Substitutions in a nanobody against a Paenibacillus DUF3862 domain-containing protein

The nanobody covers a face of the Paenibacillus DUF3862 domain-containing protein built mostly from β-strands, with a helix and loops at its margins. Hydrophobic side chains lie among small polar ones on the strands, while the helix presents charges. All structures and outcomes here are computed, and none has been checked by experiment.

Target sequence: MESPSGNTGSAEKVEITKEKYDKINNGMTYKEIIKIVGGKGETITETGEEGSDLHGIGVMYRGKGEVGASATFIFVGDKLQAKSQFGLQ

Starting nanobody: QVQLQESGGGLVQAGGSLRLSCAASGRTFLILLMGWFRQAPGKEREFVAAVNWYGGNTYYADSVKGRFTISRDNAKNTVFLQMNSLKPEDTAVYYCAGNLDLTPDGKADKVDYWGKGTQVTVSS

Backbone model:
Amino acid sequence: MESPSGNTGSAEKVEITKEKYDKINNGMTYKEIIKIVGGKGETITETGEEGSDLHGIGVMYRGKGEVGASATFIFVGDKLQAKSQFGLQ
Amino acid sequence: QVQLQESGGGLVQAGGSLRLSCAASGRTFLILLMGWFRQAPGKEREFVAAVNWYGGNTYYADSVKGRFTISRDNAKNTVFLQMNSLKPEDTAVYYCAGNLDLTPDGKADKVDYWGKGTQVTVSS
């Protein structure tokens, strides 16, 4: 019964701070980012075949602080390729 | 590999309006946040406005709030800046930008993709 979907309720409450965002660098895996933030984010886009070098996912975390604060991460081949944020504290 | 192409700049009288467009092409999957910066002669490039590509939240510099509106058309990979009530101090080259990291003091720390810029000139 253990699965990533078993943590969906906990992931819905996970928020990222600017401090944690700054620890996340290109080349990191999603597993590494989950450890830094404390859980999964919301998958907002996905392309390609899972497991392949071309598999892309976009993940969003709500941020602490102002309404609408967020961070978004794009992984390709399970390696972080882009990140962006606005409003994080 | 993402390319950004601005259009819509020009000369306008104070009080007038312009609408800028920025079309993204290439691997647009990598775009998370699009926005606009501007640079007047002799000044540093400064943040103007941004919109989240997924979710649509918008952000504005204080100097343009209430006058400028950013919007997006995801089907066309395009972002727009509607600029109303233009003032001579809005004169600058306006640059489209993709993926931002704003510092706590509101300055852009990192931008992944830049356009070539489009001139906006506001005459008095």

Both chains are numbered sequentially, without an antibody numbering scheme. At the start, the binder's CDR1 loop lays Phe29, Leu30 and Leu32 around target Ile74. From CDR2, Tyr54 meets target Ile44 and Thr45, and Tyr59 meets target Phe86. CDR3 runs along target Ser84 and Gln85 and reaches Lys18 on the helix. Each variant is made from, and compared with, the best design so far, called the parent.

Variant 1. N52H/T103D makes predicted binding stronger. In CDR2, Asn52 only grazes target Ser70, whereas the longer histidine forms a hydrogen bond with it. In CDR3, Thr103 has no stable contact, and aspartate just brushes target Gln85 and Gly87. Binder Arg27 also gains a hydrogen bond to target Gln81. The new bonds may help, but neither substitution can be credited alone. Both are carried into the new parent.

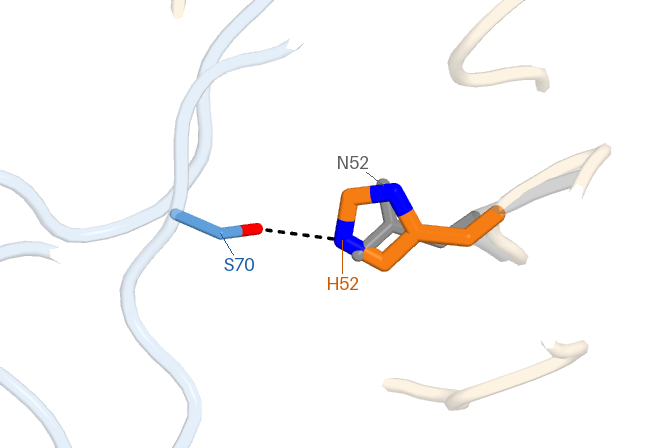
N52H beside target Ser70, with the old side chain in gray, the new one in orange and target residues in blue. In every panel, a dashed line is a polar contact in that particular model; the text follows the consensus of the predictions, so the two can differ.

Variant 2. The binder is changed by L32G, and what follows for predicted binding is a large impairment. Leu32 in CDR1 rests against target Thr72, Phe73, Ile74, Ala82, Lys83 and Ser84. Glycine has no side chain to fill that space and keeps only faint contact, probably leaving a cavity at the center of the interface. The Arg27 hydrogen bond and the salt bridge from binder Asp101 to target Lys18 also disappear. Leucine stays.

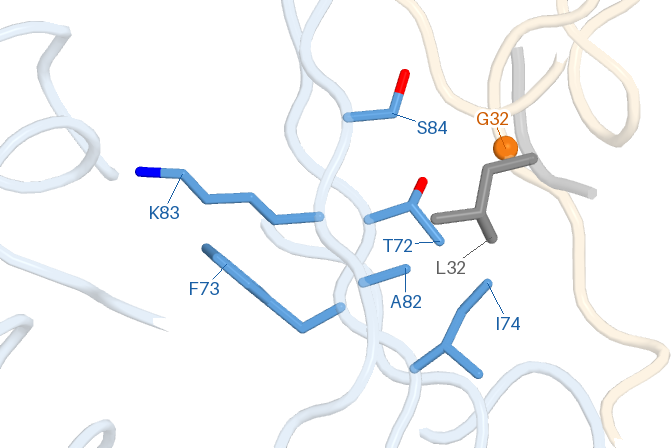
L32G with target Thr72, Phe73, Ile74, Ala82, Lys83 and Ser84.

Variant 3. If L100V is introduced, the predicted verdict for binding is essentially no change. Leu100 in CDR3 binds through its backbone, and valine keeps the hydrogen bond to target Ser84 while losing the one to Gln85. Neighboring Asp101 trades its salt bridge and its former Gln85 bond for hydrogen bonds to target Tyr21 and the Gln85 backbone, and binder Lys110 bonds to the backbone of target Lys83. Gains and losses seem to balance, and the parent is kept.

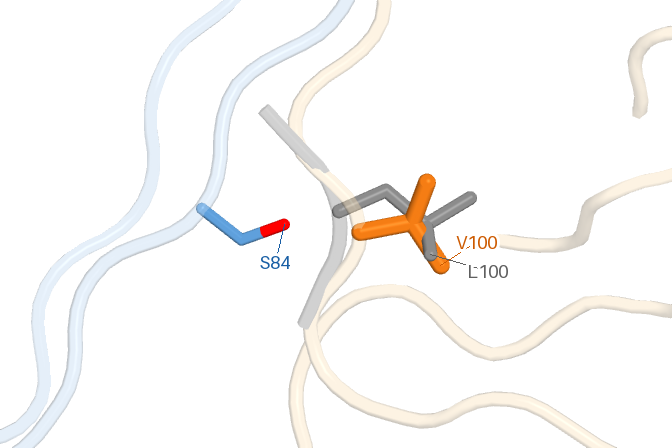
L100V next to target Ser84.

Variant 4. Y59M makes predicted binding weaker. Tyr59 in CDR2 lies against target Phe86 and hydrogen-bonds to the backbone of target Gly68. Methionine still reaches Phe86 but loses the bond, and Arg27 lets go of target Gln81. A flexible chain is probably a poorer partner for the phenylalanine than a flat aromatic ring, so tyrosine remains.

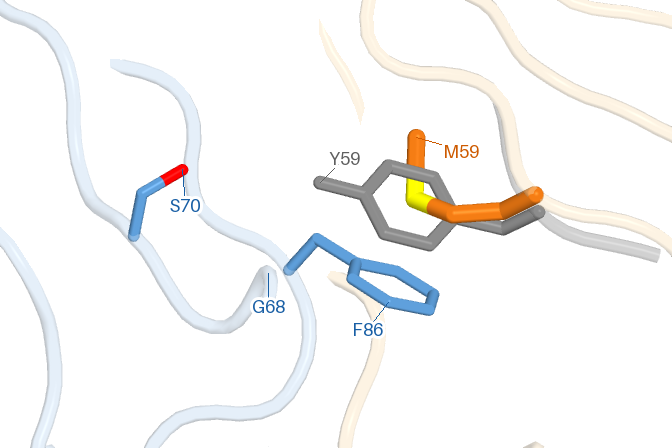
Y59M with target Gly68, Ser70 and Phe86.

Variant 5. The binder is changed by D101G, and a large impairment of binding is predicted. Asp101 in CDR3 forms the salt bridge with target Lys18, lies against Tyr21 and hydrogen-bonds to Gln85, although it also sits near the like charge of Asp22. With glycine, the binder cannot be placed reliably on the target, so there are no new contacts to read. Losing the side chain, loosening the backbone or both could be responsible. The variant is dropped.

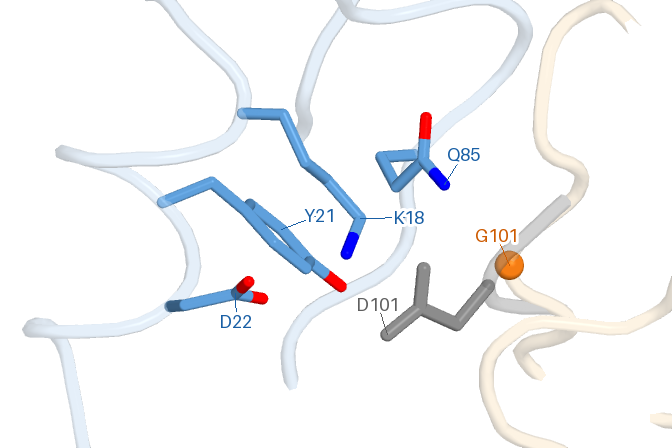
D101G with target Lys18, Tyr21, Asp22 and Gln85.

Variant 6. If N57S/D103T is introduced, the expected verdict for binding is impairment. Neither asparagine nor serine at CDR2 position 57 holds a contact, and threonine at 103, like aspartate, only skims the target. The clearer changes lie nearby: binder Leu100 loses its backbone bond to target Gln85, and Asp101 exchanges its salt bridge for a hydrogen bond to target Tyr21. Variant 3 tolerates similar shifts, so they do not fully explain the result. Neither substitution is kept.

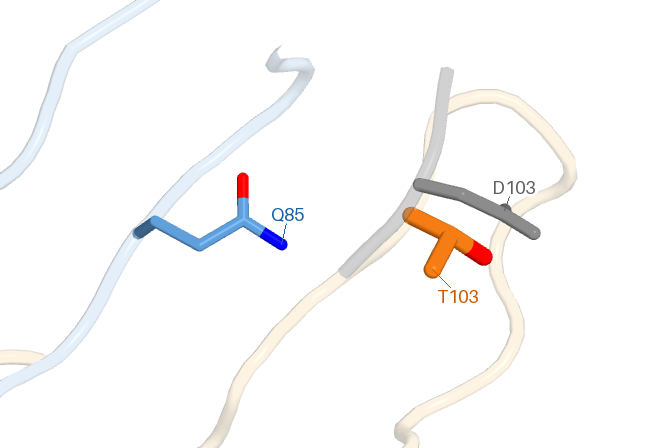
D103T beside target Gln85.

Variant 7. D101S leaves predicted binding about the same. Serine gives up the salt bridge with target Lys18 and the contact with Tyr21, but its hydroxyl preserves a hydrogen bond to Gln85. It also removes a negative charge from beside target Asp22, though binder Asp109 now approaches that residue. The salt bridge thus appears dispensable when a small polar side chain takes over, perhaps because attraction and repulsion partly cancel for aspartate. The parent keeps Asp101.

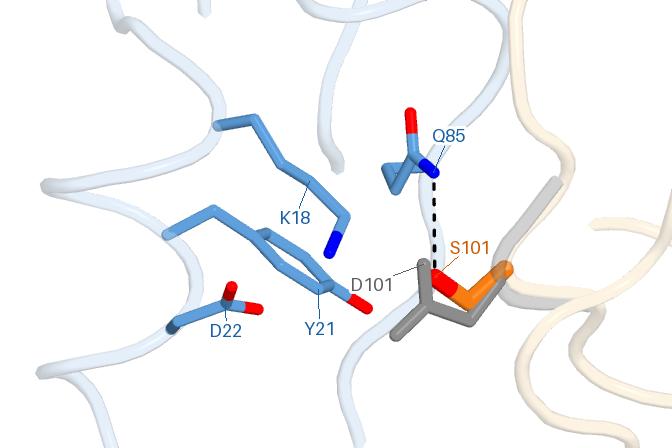
D101S with target Lys18, Tyr21, Asp22 and Gln85.

Variant 8. The binder is changed by M34T, and what follows in the prediction is enhanced binding. Neither residue at this CDR1 position makes steady contact with the target. However, the adjacent Leu33 gains a backbone hydrogen bond to target Ser84, while binder Leu30 loses its packing against target Ala82. Position 34 usually points into a nanobody's core, so the shorter, branched threonine may act indirectly by adjusting how the loop sits. This variant becomes the parent.

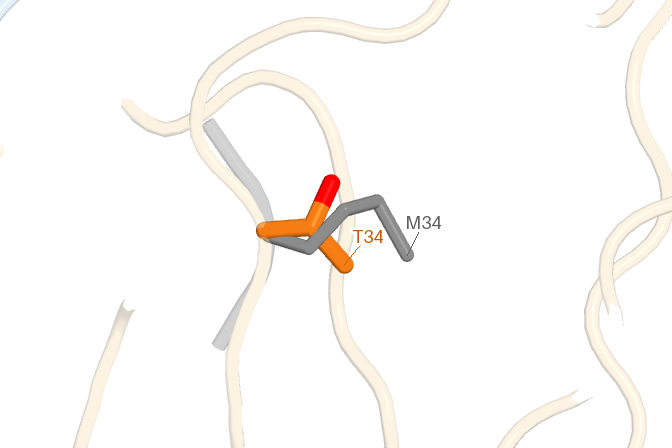
M34T, with no target residue close enough to be drawn.

Variant 9. If L30F/Y54F is introduced, the computed verdict for binding is severe impairment. In this parent, Leu30 lightly touches target Ile74, Val76, Gln81 and Ala82, and phenylalanine presses more closely on all but Ala82. At position 54, phenylalanine keeps tyrosine's contacts with target Ile44 and Thr45. These contacts do not explain the loss or show which substitution causes it, but they do show that closer packing need not improve a design. Both are discarded.

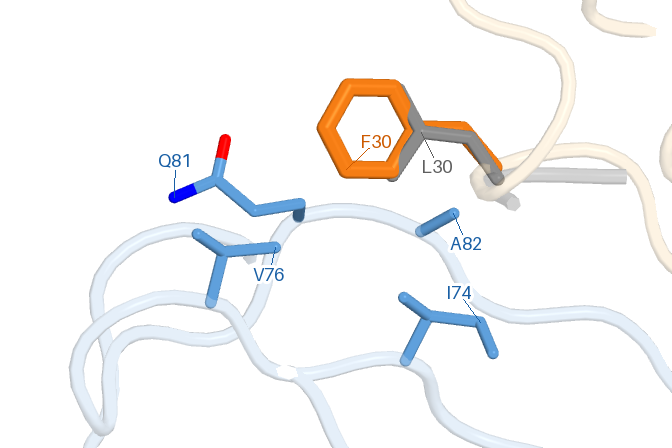
L30F with target Ile74, Val76, Gln81 and Ala82.

Variant 10. P104G makes predicted binding stronger. Pro104 in CDR3 rests on target Gly87, whereas glycine only brushes Glu66, Phe86 and Gly87. Binder Leu30 regains its packing against target Ala82, but His52 and Tyr59 lose their hydrogen bonds to target Ser70 and Gly68. The direct contacts hardly account for the gain. One possibility is that removing proline's rigid ring lets CDR3 settle more comfortably along the target. Gly104 is carried into the new parent.

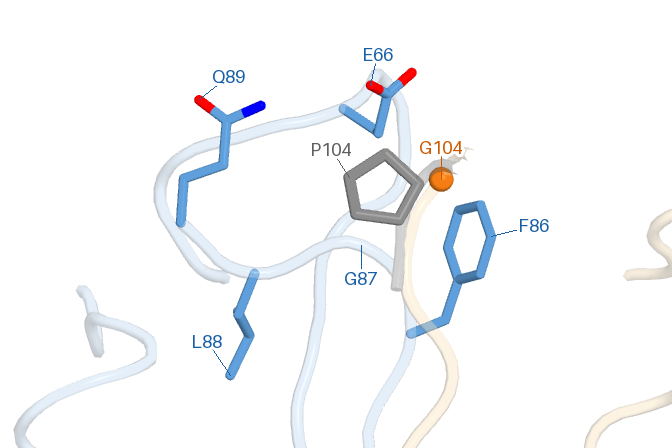
P104G with target Glu66, Phe86, Gly87, Leu88 and Gln89.

Variant 11. The binder is changed by D101N, and modelled binding suffers greatly. Asparagine keeps the hydrogen bond to target Gln85 and loses both the salt bridge with Lys18 and the repulsion from Asp22. Serine does much the same without penalty in an earlier parent, so lost charge alone is an incomplete explanation. The amide may fit this spot poorly, or the altered loop may depend more on aspartate. Asp101 stays.

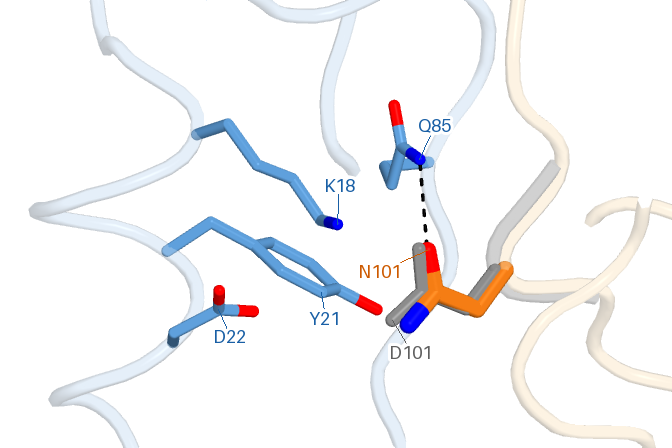
D101N with target Lys18, Tyr21, Asp22 and Gln85.

Variant 12. If Y59G is introduced, the predicted verdict for binding is a large impairment. Tyr59 no longer bonds to target Gly68 in this parent, but it still packs against Phe86, which glycine scarcely reaches. Binder Arg27 again loses target Gln81, and a regained backbone bond from Leu100 to target Ser84 does not compensate. This suggests that the ring is valuable even without its hydrogen bond, and tyrosine is retained.

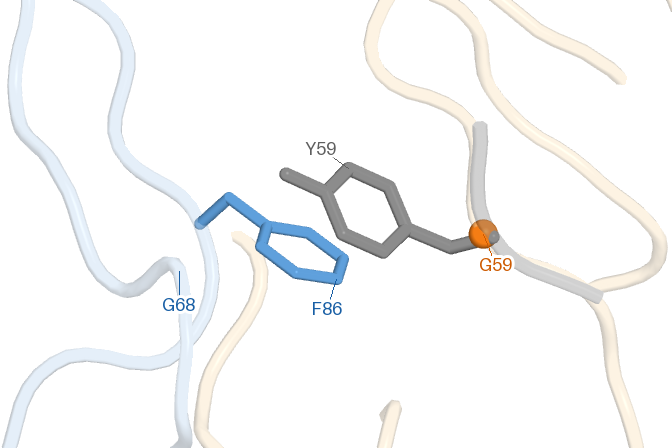
Y59G with target Gly68 and Phe86.

Variant 13. D105R makes no real difference to predicted binding. Neither aspartate nor arginine at this CDR3 position has a lasting contact with the target. Even a charge reversal can pass unnoticed when the side chain has no partner across the interface. The parent is unchanged.

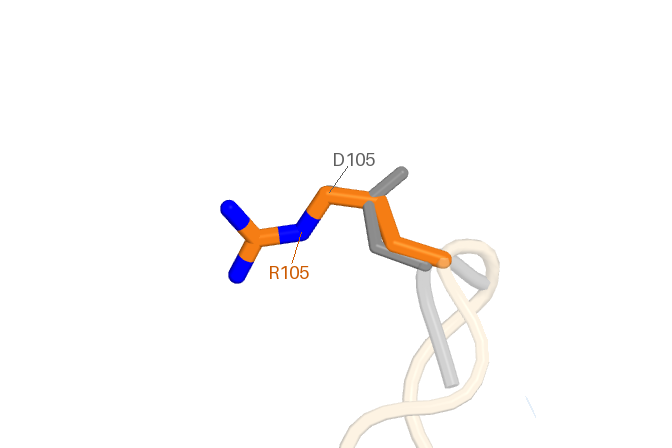
D105R, with no target residue near enough to be shown.

Variant 14. The binder is changed by D103A, with no net effect on predicted binding. Aspartate and alanine both just graze target Gln85, Phe86 and Gly87. The carboxylate therefore seems to add little in this parent, although that does not settle its role in variant 1, where the loop still contains Pro104. Asp103 remains.

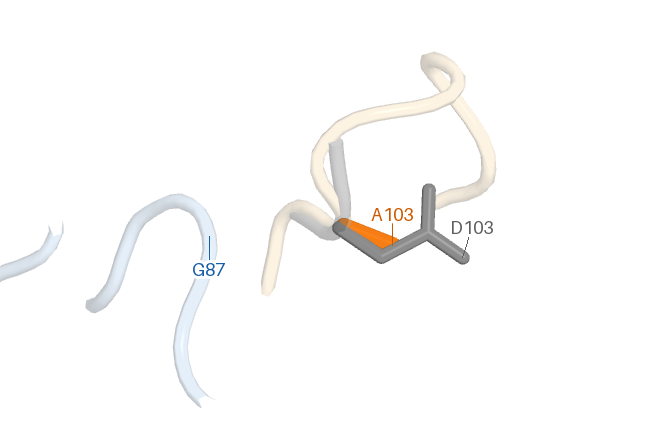
D103A next to target Gly87.

Variant 15. If L32I is introduced, the expected verdict for binding is little or no change. Isoleucine covers the same target residues as leucine: Thr72, Ile74, Ala82, Lys83 and Ser84. Around it, binder His52 gains a hydrogen bond to target Thr72, and Leu100 replaces Leu33 in bonding to target Ser84. Set beside L32G, this suggests that the site needs hydrophobic bulk but tolerates different branching. The parent keeps leucine.

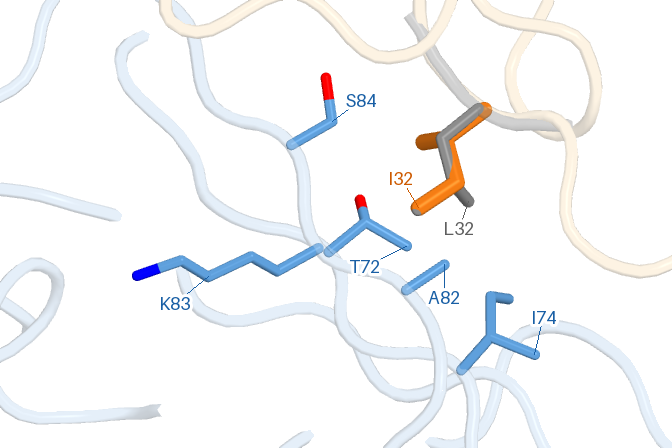
L32I with target Thr72, Ile74, Ala82, Lys83 and Ser84.

Variant 16. Y59N makes predicted binding weaker. Asparagine still lies against target Phe86, and binder Asp101 gains packing against target Gln85, but a small polar amide probably covers the phenyl ring less well than tyrosine does. Methionine and asparagine both maintain this contact and both cost less than glycine, which nearly abandons it. Tyr59 is kept.

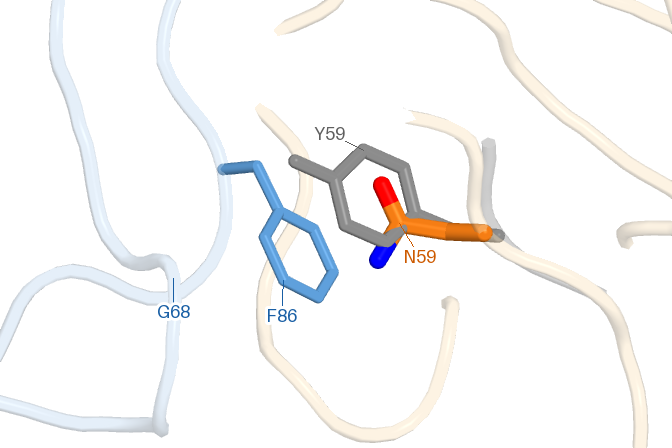
Y59N with target Gly68 and Phe86.

Variant 17. The binder is changed by R27K/L33N, and what follows for computed binding is a large impairment. In CDR1, lysine fails to keep the hydrogen bond that Arg27 makes to target Gln81. Asn33 still bonds to target Ser84 and touches Phe86, but puts a polar group where leucine offers a hydrophobic one. Binder Leu30 also loses its packing on target Ile74 and Ala82, and Leu100 its backbone bond to target Gln85, despite new contacts from Ala50 and His52 to target Phe86. Either substitution could be responsible, and neither is kept.

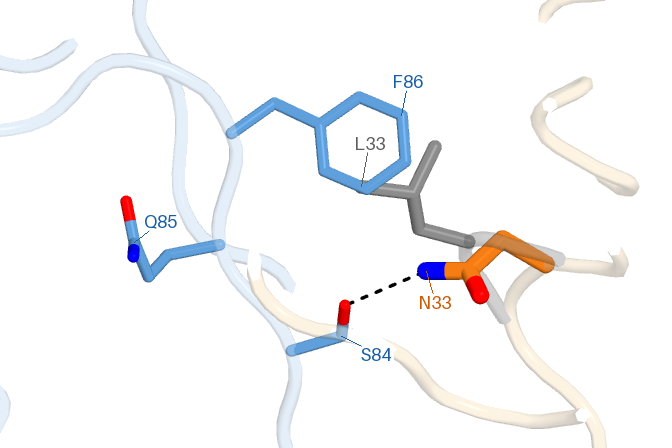
L33N with target Ser84, Gln85 and Phe86.

The best design overall is variant 10, which carries M34T/N52H/T103D/P104G. It is predicted to bind far better than the starting nanobody, and its interface is modelled with confidence.

Final nanobody: QVQLQESGGGLVQAGGSLRLSCAASGRTFLILLTGWFRQAPGKEREFVAAVHWYGGNTYYADSVKGRFTISRDNAKNTVFLQMNSLKPEDTAVYYCAGNLDLDGDGKADKVDYWGKGTQVTVSS

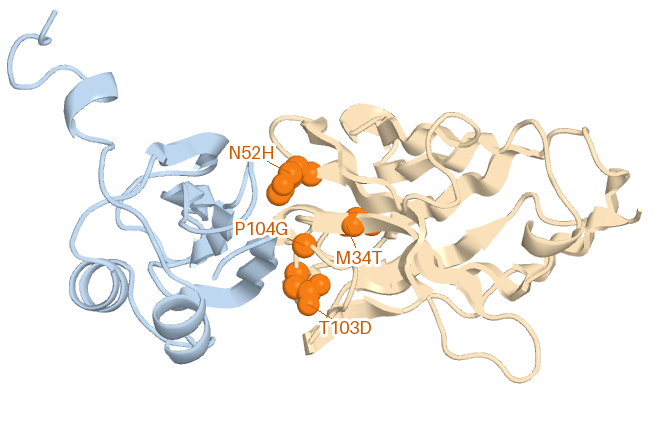
The whole final complex, with the target in pale blue, the binder in pale orange and the side chains that differ from the start as orange spheres.

The predictions favor a binder that covers the hydrophobic patches around target Ile74 and Phe86. Over the first, position 32 needs an aliphatic side chain such as leucine or isoleucine, flanked by Phe29 and Leu30. Over the second, tyrosine is the best residue tried at position 59, with Leu33 and Leu102 alongside. Tyr54 extends the packing to target Ile44 and Thr45.

Polar contacts complete the modelled interface. The backbones of binder Leu33, Leu100 and Leu102 bond to target Ser84, Gln85 and Gly87, and Arg27 bonds to target Gln81. Asp101 and Asp109 pair with target Lys18. Position 101 favors aspartate, with serine tolerated in the one parent where it is tried. Threonine at 34 and glycine at 104 are preferred, probably for their effect on loop shape, while charge at 103 and 105 matters little in the final design.

The predictions argue against glycine at 32, 59 or 101, asparagine at 59 or 101, methionine at 59, and the pairs L30F/Y54F, R27K/L33N and N57S/D103T. They favor keeping the central packing intact and adjusting the residues that position the loops around it.